The starting design was a 122-residue nanobody (VHH) against the copper resistance protein CopC from Sphingomonadaceae. Its structures and binding effects, and those of every variant, came from computation rather than experiment.

Target: MGKVTTIKLQFSEKLIAATVRADLVMTGMPGMTDHPPMKIAIGSALGKDGKSMTLIPKRALAPGTYRVTWSAAGADTHRKGSDFAFTVK

Starting nanobody: QVQLQESGGGLVQAGGSLRLSCAASGTTDSIGLMGWYRQAPGKEREFVATISYNGDTIYADSVKGRFTISRDNAKNTVYLQMNSLKPEDTAVYYCAVVDENNLSILYDWDYWGQGTQVTVSS

Predicted complex (target, then binder):
Amino acid sequence: MGKVTTIKLQFSEKLIAATVRADLVMTGMPGMTDHPPMKIAIGSALGKDGKSMTLIPKRALAPGTYRVTWSAAGADTHRKGSDFAFTVK
Amino acid sequence: QVQLQESGGGLVQAGGSLRLSCAASGTTDSIGLMGWYRQAPGKEREFVATISYNGDTIYADSVKGRFTISRDNAKNTVYLQMNSLKPEDTAVYYCAVVDENNLSILYDWDYWGQGTQVTVSS
Repeated sequence: MGKVTTIKLQFSEKLIAATVRADLVMTGMPGMTDHPPMKIAIGSALGKDGKSMTLIPKRALAPGTYRVTWSAAGADTHRKGSDFAFTVK
Repeated sequence: QVQLQESGGGLVQAGGSLRLSCAASGTTDSIGLMGWYRQAPGKEREFVATISYNGDTIYADSVKGRFTISRDNAKNTVYLQMNSLKPEDTAVYYCAVVDENNLSILYDWDYWGQGTQVTVSS
């Protein structure tokens, strides 16, 4: 199998699907020191209980560094969000 | 724990249609997202479509409007209706699933099928 990358997030509460926003940006690649961020096309899907989110890159992720930014509202209507980075080797 | 079996591939003329199926068996109560990927010879495996347990769909731009993903949750089966097929759709098609009991961040799908060949002649 080739490389297929999914990104799974877990939450303590149910999320409101219509409020989900997520972005994936490539922030760097090997051998390049002056690399503008590149947005990676993704889709997102909530899990069956609404307490997880899976992000689906629409292309294989090349080796490099990446940042995920996500936000959504919970059942209490308060908006939550965060970001994190990871590396594909 | 989960086994995936694709079916429905074959040889079809351009402009024709095929319907792929993929049945999940084993410990299936935690299956959430289901999807399809394809790989042509000499090319990288590429995303085709996904469908959430609740029916929300995501499609690759190259197949949008021609392919329709659907699922039957009672049978743990995902389908790919492929219409207006083109020679560039020729590939091995793989189904894949996410196990929602896996608590770590995943960089790959949890289970994959063995693949089914689709060949579109011009």

Numbering is sequential along each chain, not by an antibody scheme. The binder's CDR3 ran along the target strand from T5 to K8, making backbone hydrogen bonds. Binder L33, F47, T50 and W109 gathered around target I56, while D29, Y53 and E100 met the loop at target K48. Each design was built on and compared with the best so far, called the reference.

## Design 1: positions 101 and 108

With N101->E and D108->F, binding was expected to decrease sharply. In CDR3, N101 had held no stable contact and D108 had only grazed target V4, T5 and T6. The variant could not be placed reliably, leaving the cause unclear.

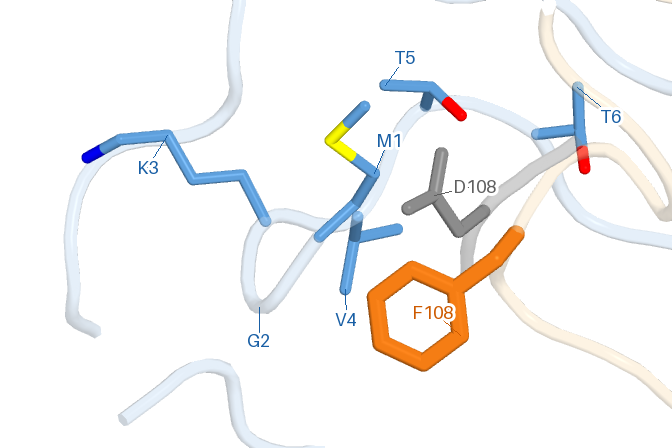
D108->F near target V4, T5 and T6, with the old side chain gray, the new one orange and target residues blue. Each close-up shows one of several predicted models, with close polar atoms joined by dashes; only those that persist from model to model count as bonds in the text.

## Design 2: position 106

Due to L106->Y, the predicted interaction was badly undermined. This CDR3 leucine had brushed target T6 and I7. No trustworthy pose emerged with tyrosine, perhaps because its rigid, polar-tipped ring fitted poorly beside the strand.

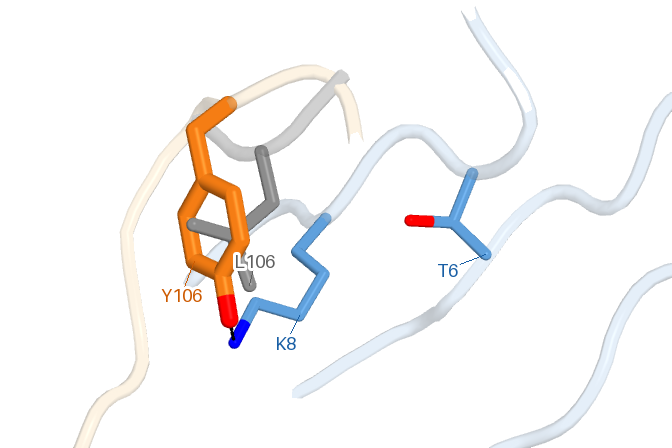
L106->Y with target T6 and K8.

## Design 3: position 58

It seemed that I58->P left predicted affinity lower. In CDR2, isoleucine had rested on target G43 and S44, whereas proline reached only G43. Its short ring probably covered less surface and may have strained the binder's backbone.

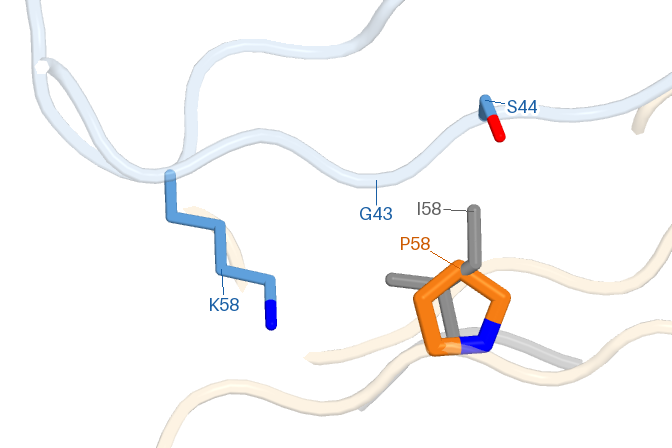
I58->P with target G43, S44 and K58.

## Design 4: positions 31, 53 and 105

For the I31->Y, Y53->F and I105->L variant, modelled binding deteriorated. Binder residue 31 lost its light touch on target K48, and D29 its hydrogen bond there, though F53 still lay against that lysine. Residue 105 moved from target F84 to K8, and binder Y107 picked up target V4. Giving up a hydrophobic partner like F84 may have contributed.

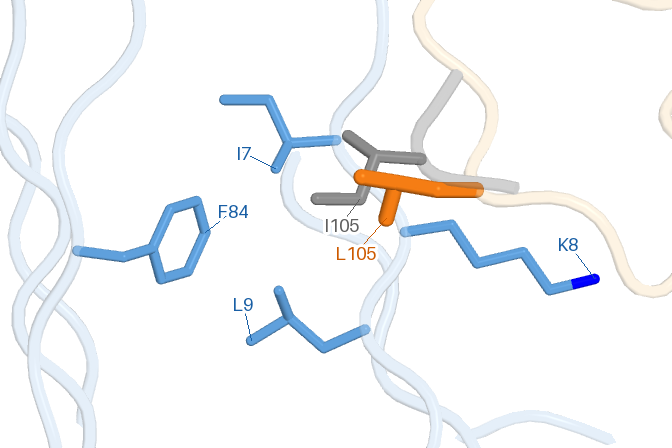
I105->L with target I7, K8, L9 and F84.

## Design 5: positions 98 and 108

Here's what V98->T and D108->W did: they lowered predicted affinity greatly. In CDR3, V98 had leaned on target K8, and D108 had skimmed V4 to T6. No dependable pose remained. As in design 1, an aromatic at 108 was a suspect, but it was never tested alone.

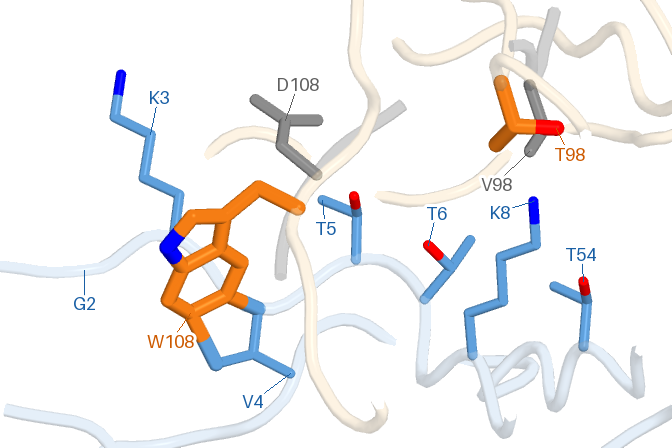
D108->W and V98->T with target V4, T5, T6 and K8.

## Design 6: positions 106 to 108

With L106->A, Y107->S and D108->T, the modelled interface was much better, and this became the reference. A106 settled against target V4 and F86. S107 kept the backbone pairing with target T5 and T6 and added a hydrogen bond to T6, while T108 hydrogen-bonded to T5.

Elsewhere, binder E44 and D61 formed salt bridges with target K3 and K58 respectively, binder I58 reached target I56, and binder E100 no longer sat near the like-charged target D49. Smaller side chains may have let CDR3 seat more closely, though no single mutation could be credited.

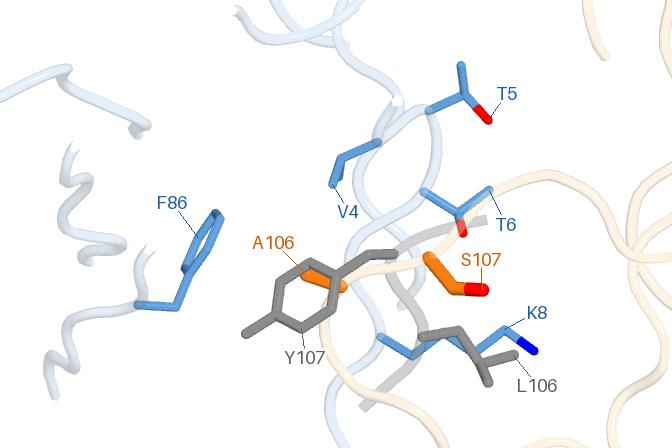
Y107->S and L106->A with target V4, T5, T6 and F86.

## Design 7: position 107

Once S107->T was introduced, binding was expected to decrease. The hydrogen bonds to target T5 and T6 all survived, so the contacts offered no explanation. Threonine's extra methyl may have been awkward in this paired stretch.

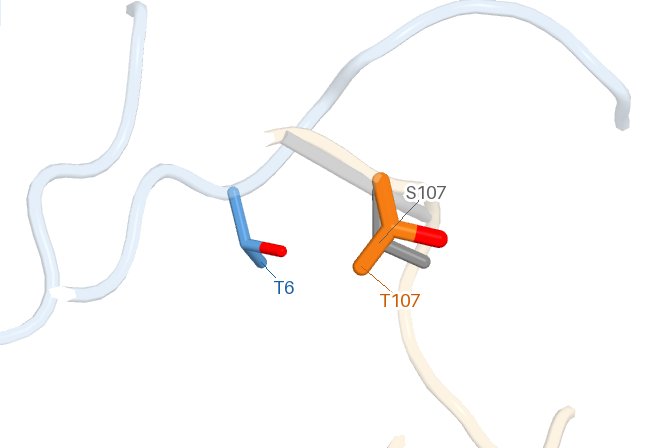
S107->T with target T6.

## Design 8: positions 59 and 104

Due to Y59->L and S104->Y, the computed interaction was severely weakened. In CDR2, residue 59 kept its backbone hydrogen bond to target K58, and in CDR3, residue 104 still just grazed target K8. The contacts did not account for the drop.

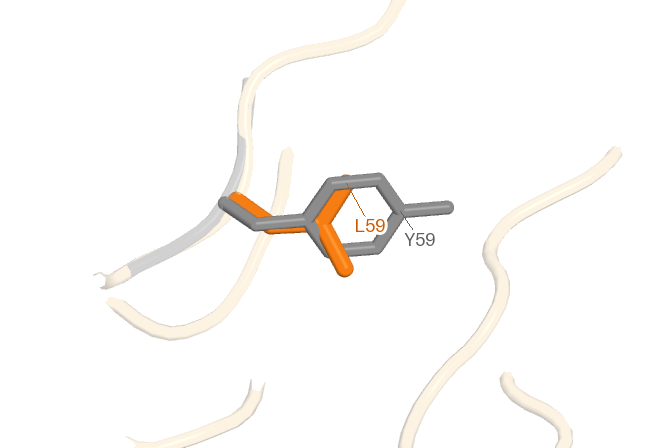
Y59->L, with no target residue close enough to draw.

## Design 9: positions 33, 59 and 107

Together, L33->F, Y59->I and S107->T appeared to leave predicted affinity far lower. In CDR1, residue 33 traded target I56 for A45 while keeping T54. I59 lost the hydrogen bond to target K58, and T107 paired only with target T6. Binder Y37, R45 and W109 met target V4, but A106 left it and the salt bridge to target K3 broke. Of these mutations, only S107->T had been shown unfavorable alone.

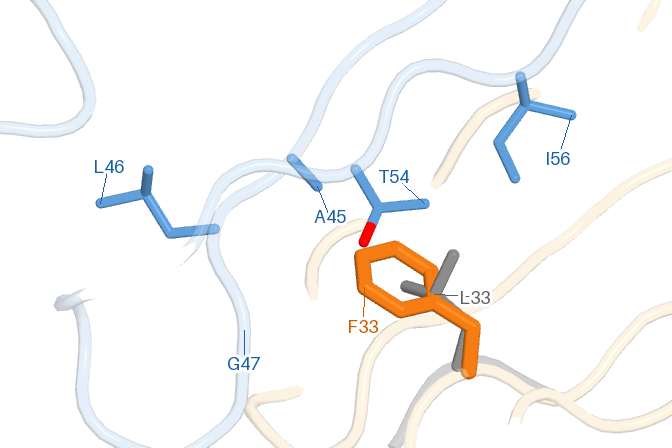
L33->F with target A45, T54 and I56.

## Design 10: positions 33 and 100

For the L33->Y and E100->W variant, predicted binding deteriorated steeply, with no credible pose. L33 had covered target T54 and I56, and E100 had lain against target K48 and hydrogen-bonded to its backbone. Either large ring could have crowded its site, and tryptophan cannot accept a hydrogen bond as glutamate does.

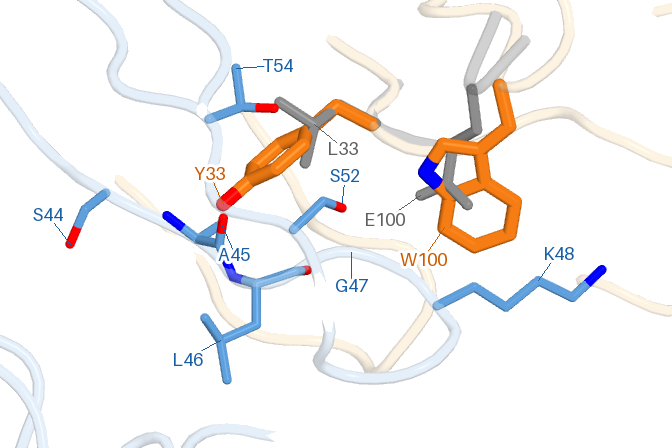
E100->W and L33->Y laid onto the earlier pose, with target G47, K48 and T54.

## Design 11: positions 33, 52 and 54

The effect of L33->K, S52->M and N54->R was a large fall in predicted affinity. In CDR2, S52 had brushed target A45 and L46, and N54 had hydrogen-bonded to the backbone of target G47. The variant found no reliable placement. Positive charges over hydrophobic target I56 and near target K48 were plausible liabilities.

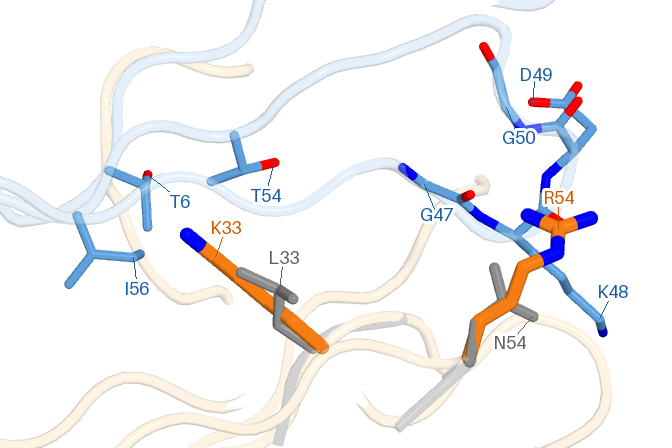
L33->K and N54->R laid onto the earlier pose, with target G47, K48, T54 and I56.

## Design 12: positions 53, 58 and 105

With Y53->W, I58->N and I105->V, the modelled interface was much worse. W53 stayed on target K48, V105 kept target K8 and F84, and binder I31 gained a backbone hydrogen bond to K48. However, N58 retained only target G43, losing S44 and I56, and binder D61 lost its salt bridge. The shrunken contact at 58 echoed design 3.

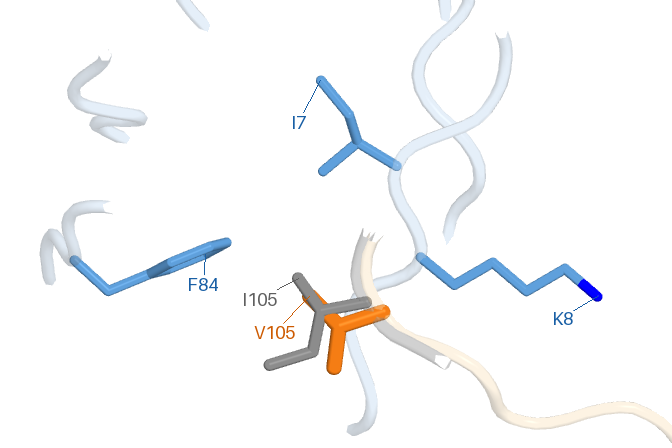
I105->V with target I7, K8 and F84.

## Design 13: positions 50 and 53

Once T50->S and Y53->G were made, binding was expected to decrease markedly. In CDR2, S50 lost threonine's faint contact with target I56, and G53 hardly reached target K48. Binder T108 gained a backbone hydrogen bond to target T6, but I58 left target I56 and the D61 salt bridge disappeared. Removing the ring that lay along the lysine probably contributed.

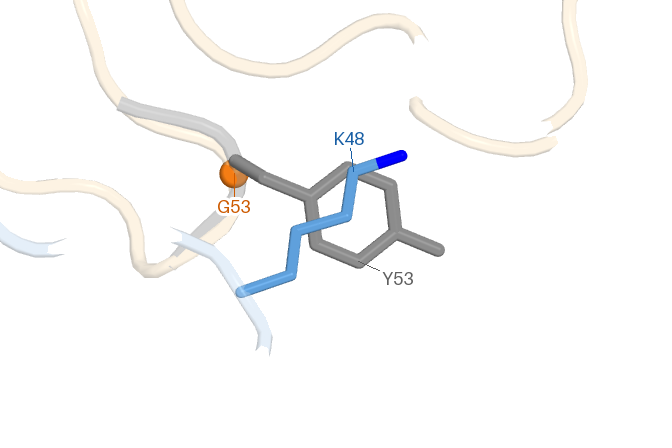
Y53->G with target K48.

## Design 14: position 107

Due to S107->A, the predicted interaction was weakened. As with threonine, the backbone bonds to target T5 and T6 persisted, so the contacts did not show why. Both results would fit a position that prefers a hydroxyl without branching.

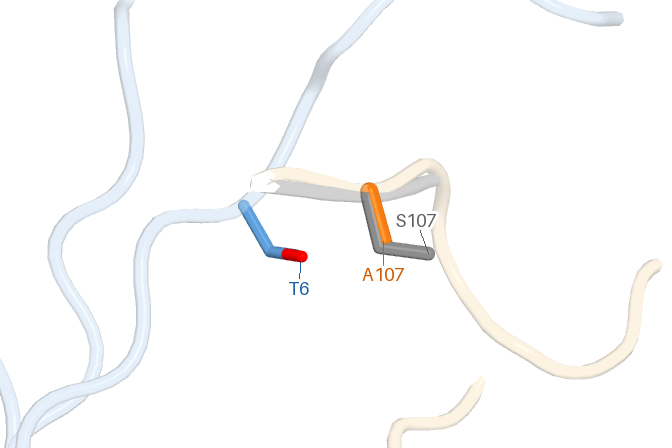
S107->A with target T6.

## Design 15: positions 59 and 102

It seemed that Y59->L and N102->F left predicted affinity far lower, and no convincing pose was found. Binder Y59 and N102 had made backbone hydrogen bonds to target K58 and K8 respectively. Every design replacing Y59 fared badly, though always alongside other mutations.

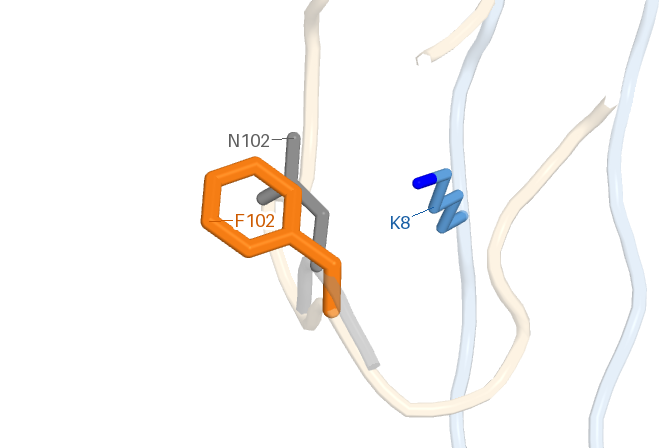
N102->F with target K8.

## Design 16: positions 33 and 98

For the L33->M and V98->I variant, modelled binding improved, making it the reference. M33 kept leucine's contacts with target T54 and I56. V98 had only skimmed target T6 and K8, whereas I98 sat firmly on T6. Both remained nonpolar, and isoleucine's extra carbon may have filled a gap, but their contributions were not separated.

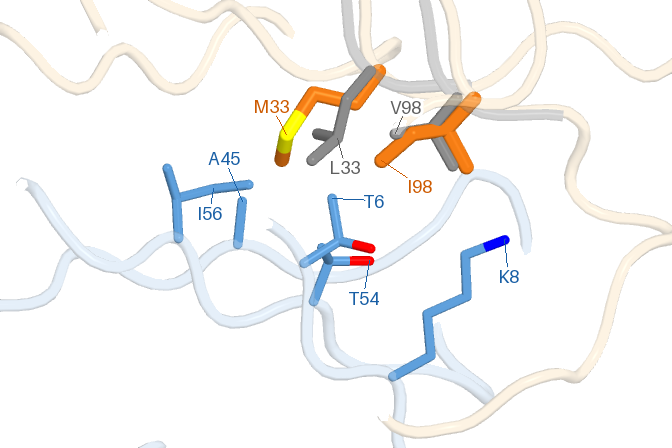
L33->M and V98->I with target T6, T54 and I56.

## Design 17: position 106

Here's what A106->L did: it raised predicted affinity, and the mutation was carried forward. Leucine kept target V4 and F86 and added I7, probably filling this hydrophobic patch better. Binder T108 swapped its hydrogen bond to target T5 for contact with K3. This restored the original residue, suggesting that design 6 owed its gain to the changes at 107 and 108.

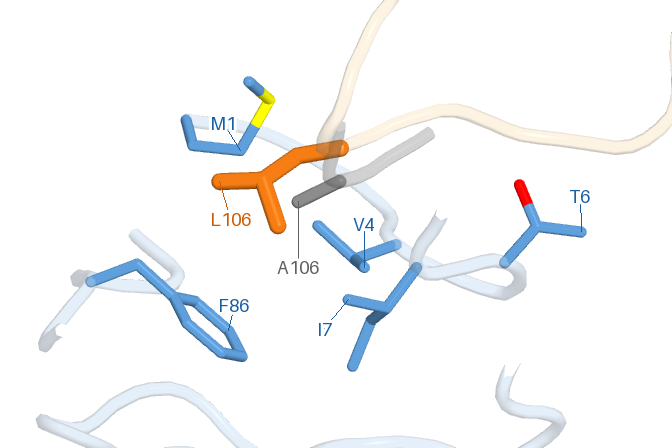
A106->L with target V4, I7 and F86.

## Design 18: position 106

With L106->M, the modelled interface was worse. Methionine held target V4 and F86 but lost I7, just as alanine had lacked it. Leucine's branched shape seemed the better match.

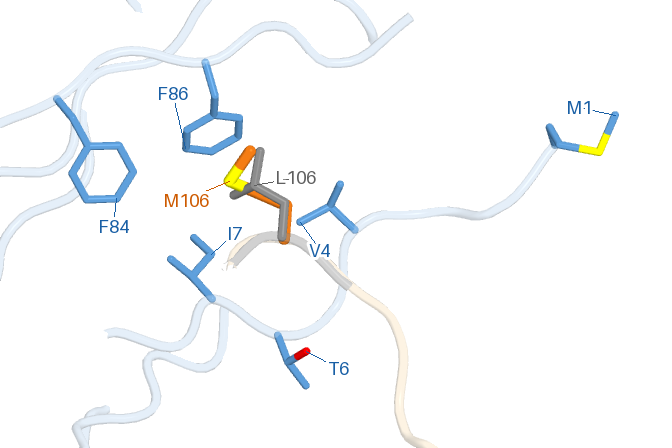
L106->M with target V4, I7 and F86.

## Design 19: positions 100, 104 and 108

Once E100->V, S104->G and T108->S were combined, binding was expected to decrease greatly. The nanobody adopted a different pose. Residue 100 left target K48 for R21, A22, D23 and T69, G104 lost serine's slight contact with target K8, and residue 108 left target K3 to graze P37 and K39. Removing the repulsion between E100 and target D49, present again in the reference, did not rescue the combination.

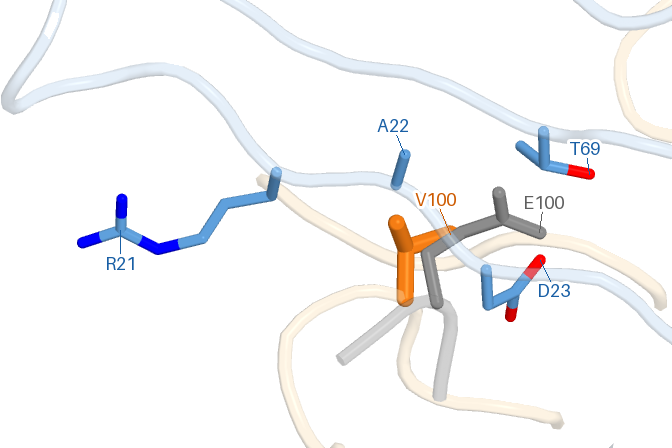
E100->V with the old binder laid onto the new pose, near target R21, A22, D23 and T69.

## The best design and what the predictions favor

Design 17 was best overall, carrying L33->M, V98->I, Y107->S and D108->T. It had a confidently modelled interface and was predicted to bind far better than the start.

Final nanobody: QVQLQESGGGLVQAGGSLRLSCAASGTTDSIGMMGWYRQAPGKEREFVATISYNGDTIYADSVKGRFTISRDNAKNTVYLQMNSLKPEDTAVYYCAVIDENNLSILSTWDYWGQGTQVTVSS

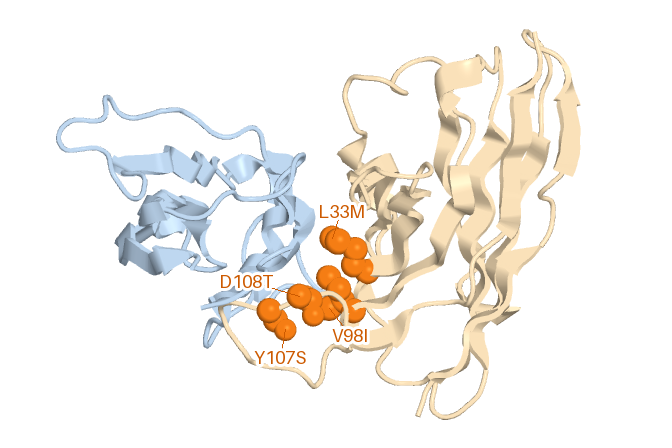
The final complex, with the target pale blue, the binder pale orange and side chains differing from the start as orange spheres.

The predictions favored a CDR3 paired through its backbone with target T5 to K8. Single mutations gave the clearest preferences: serine over alanine or threonine at binder 107, leucine at 106 against target V4, I7 and F86, and isoleucine over proline at 58 against target G43 and S44.

With less certainty, they favored threonine at binder 108, isoleucine at 98 on target T6 and at 105 on F84, and a flexible nonpolar residue at 33 over target T54 and I56. The best design also kept F47 and W109 on target I56, Y53 and E100 on target K48, and Y59 and D61 at target K58.

They argued against tyrosine at binder 106. On the evidence of combined mutations only, they also disfavored aromatics at 108, rings or positive charge at 33, stripping the side chain from 53, and replacing Y59 or E100.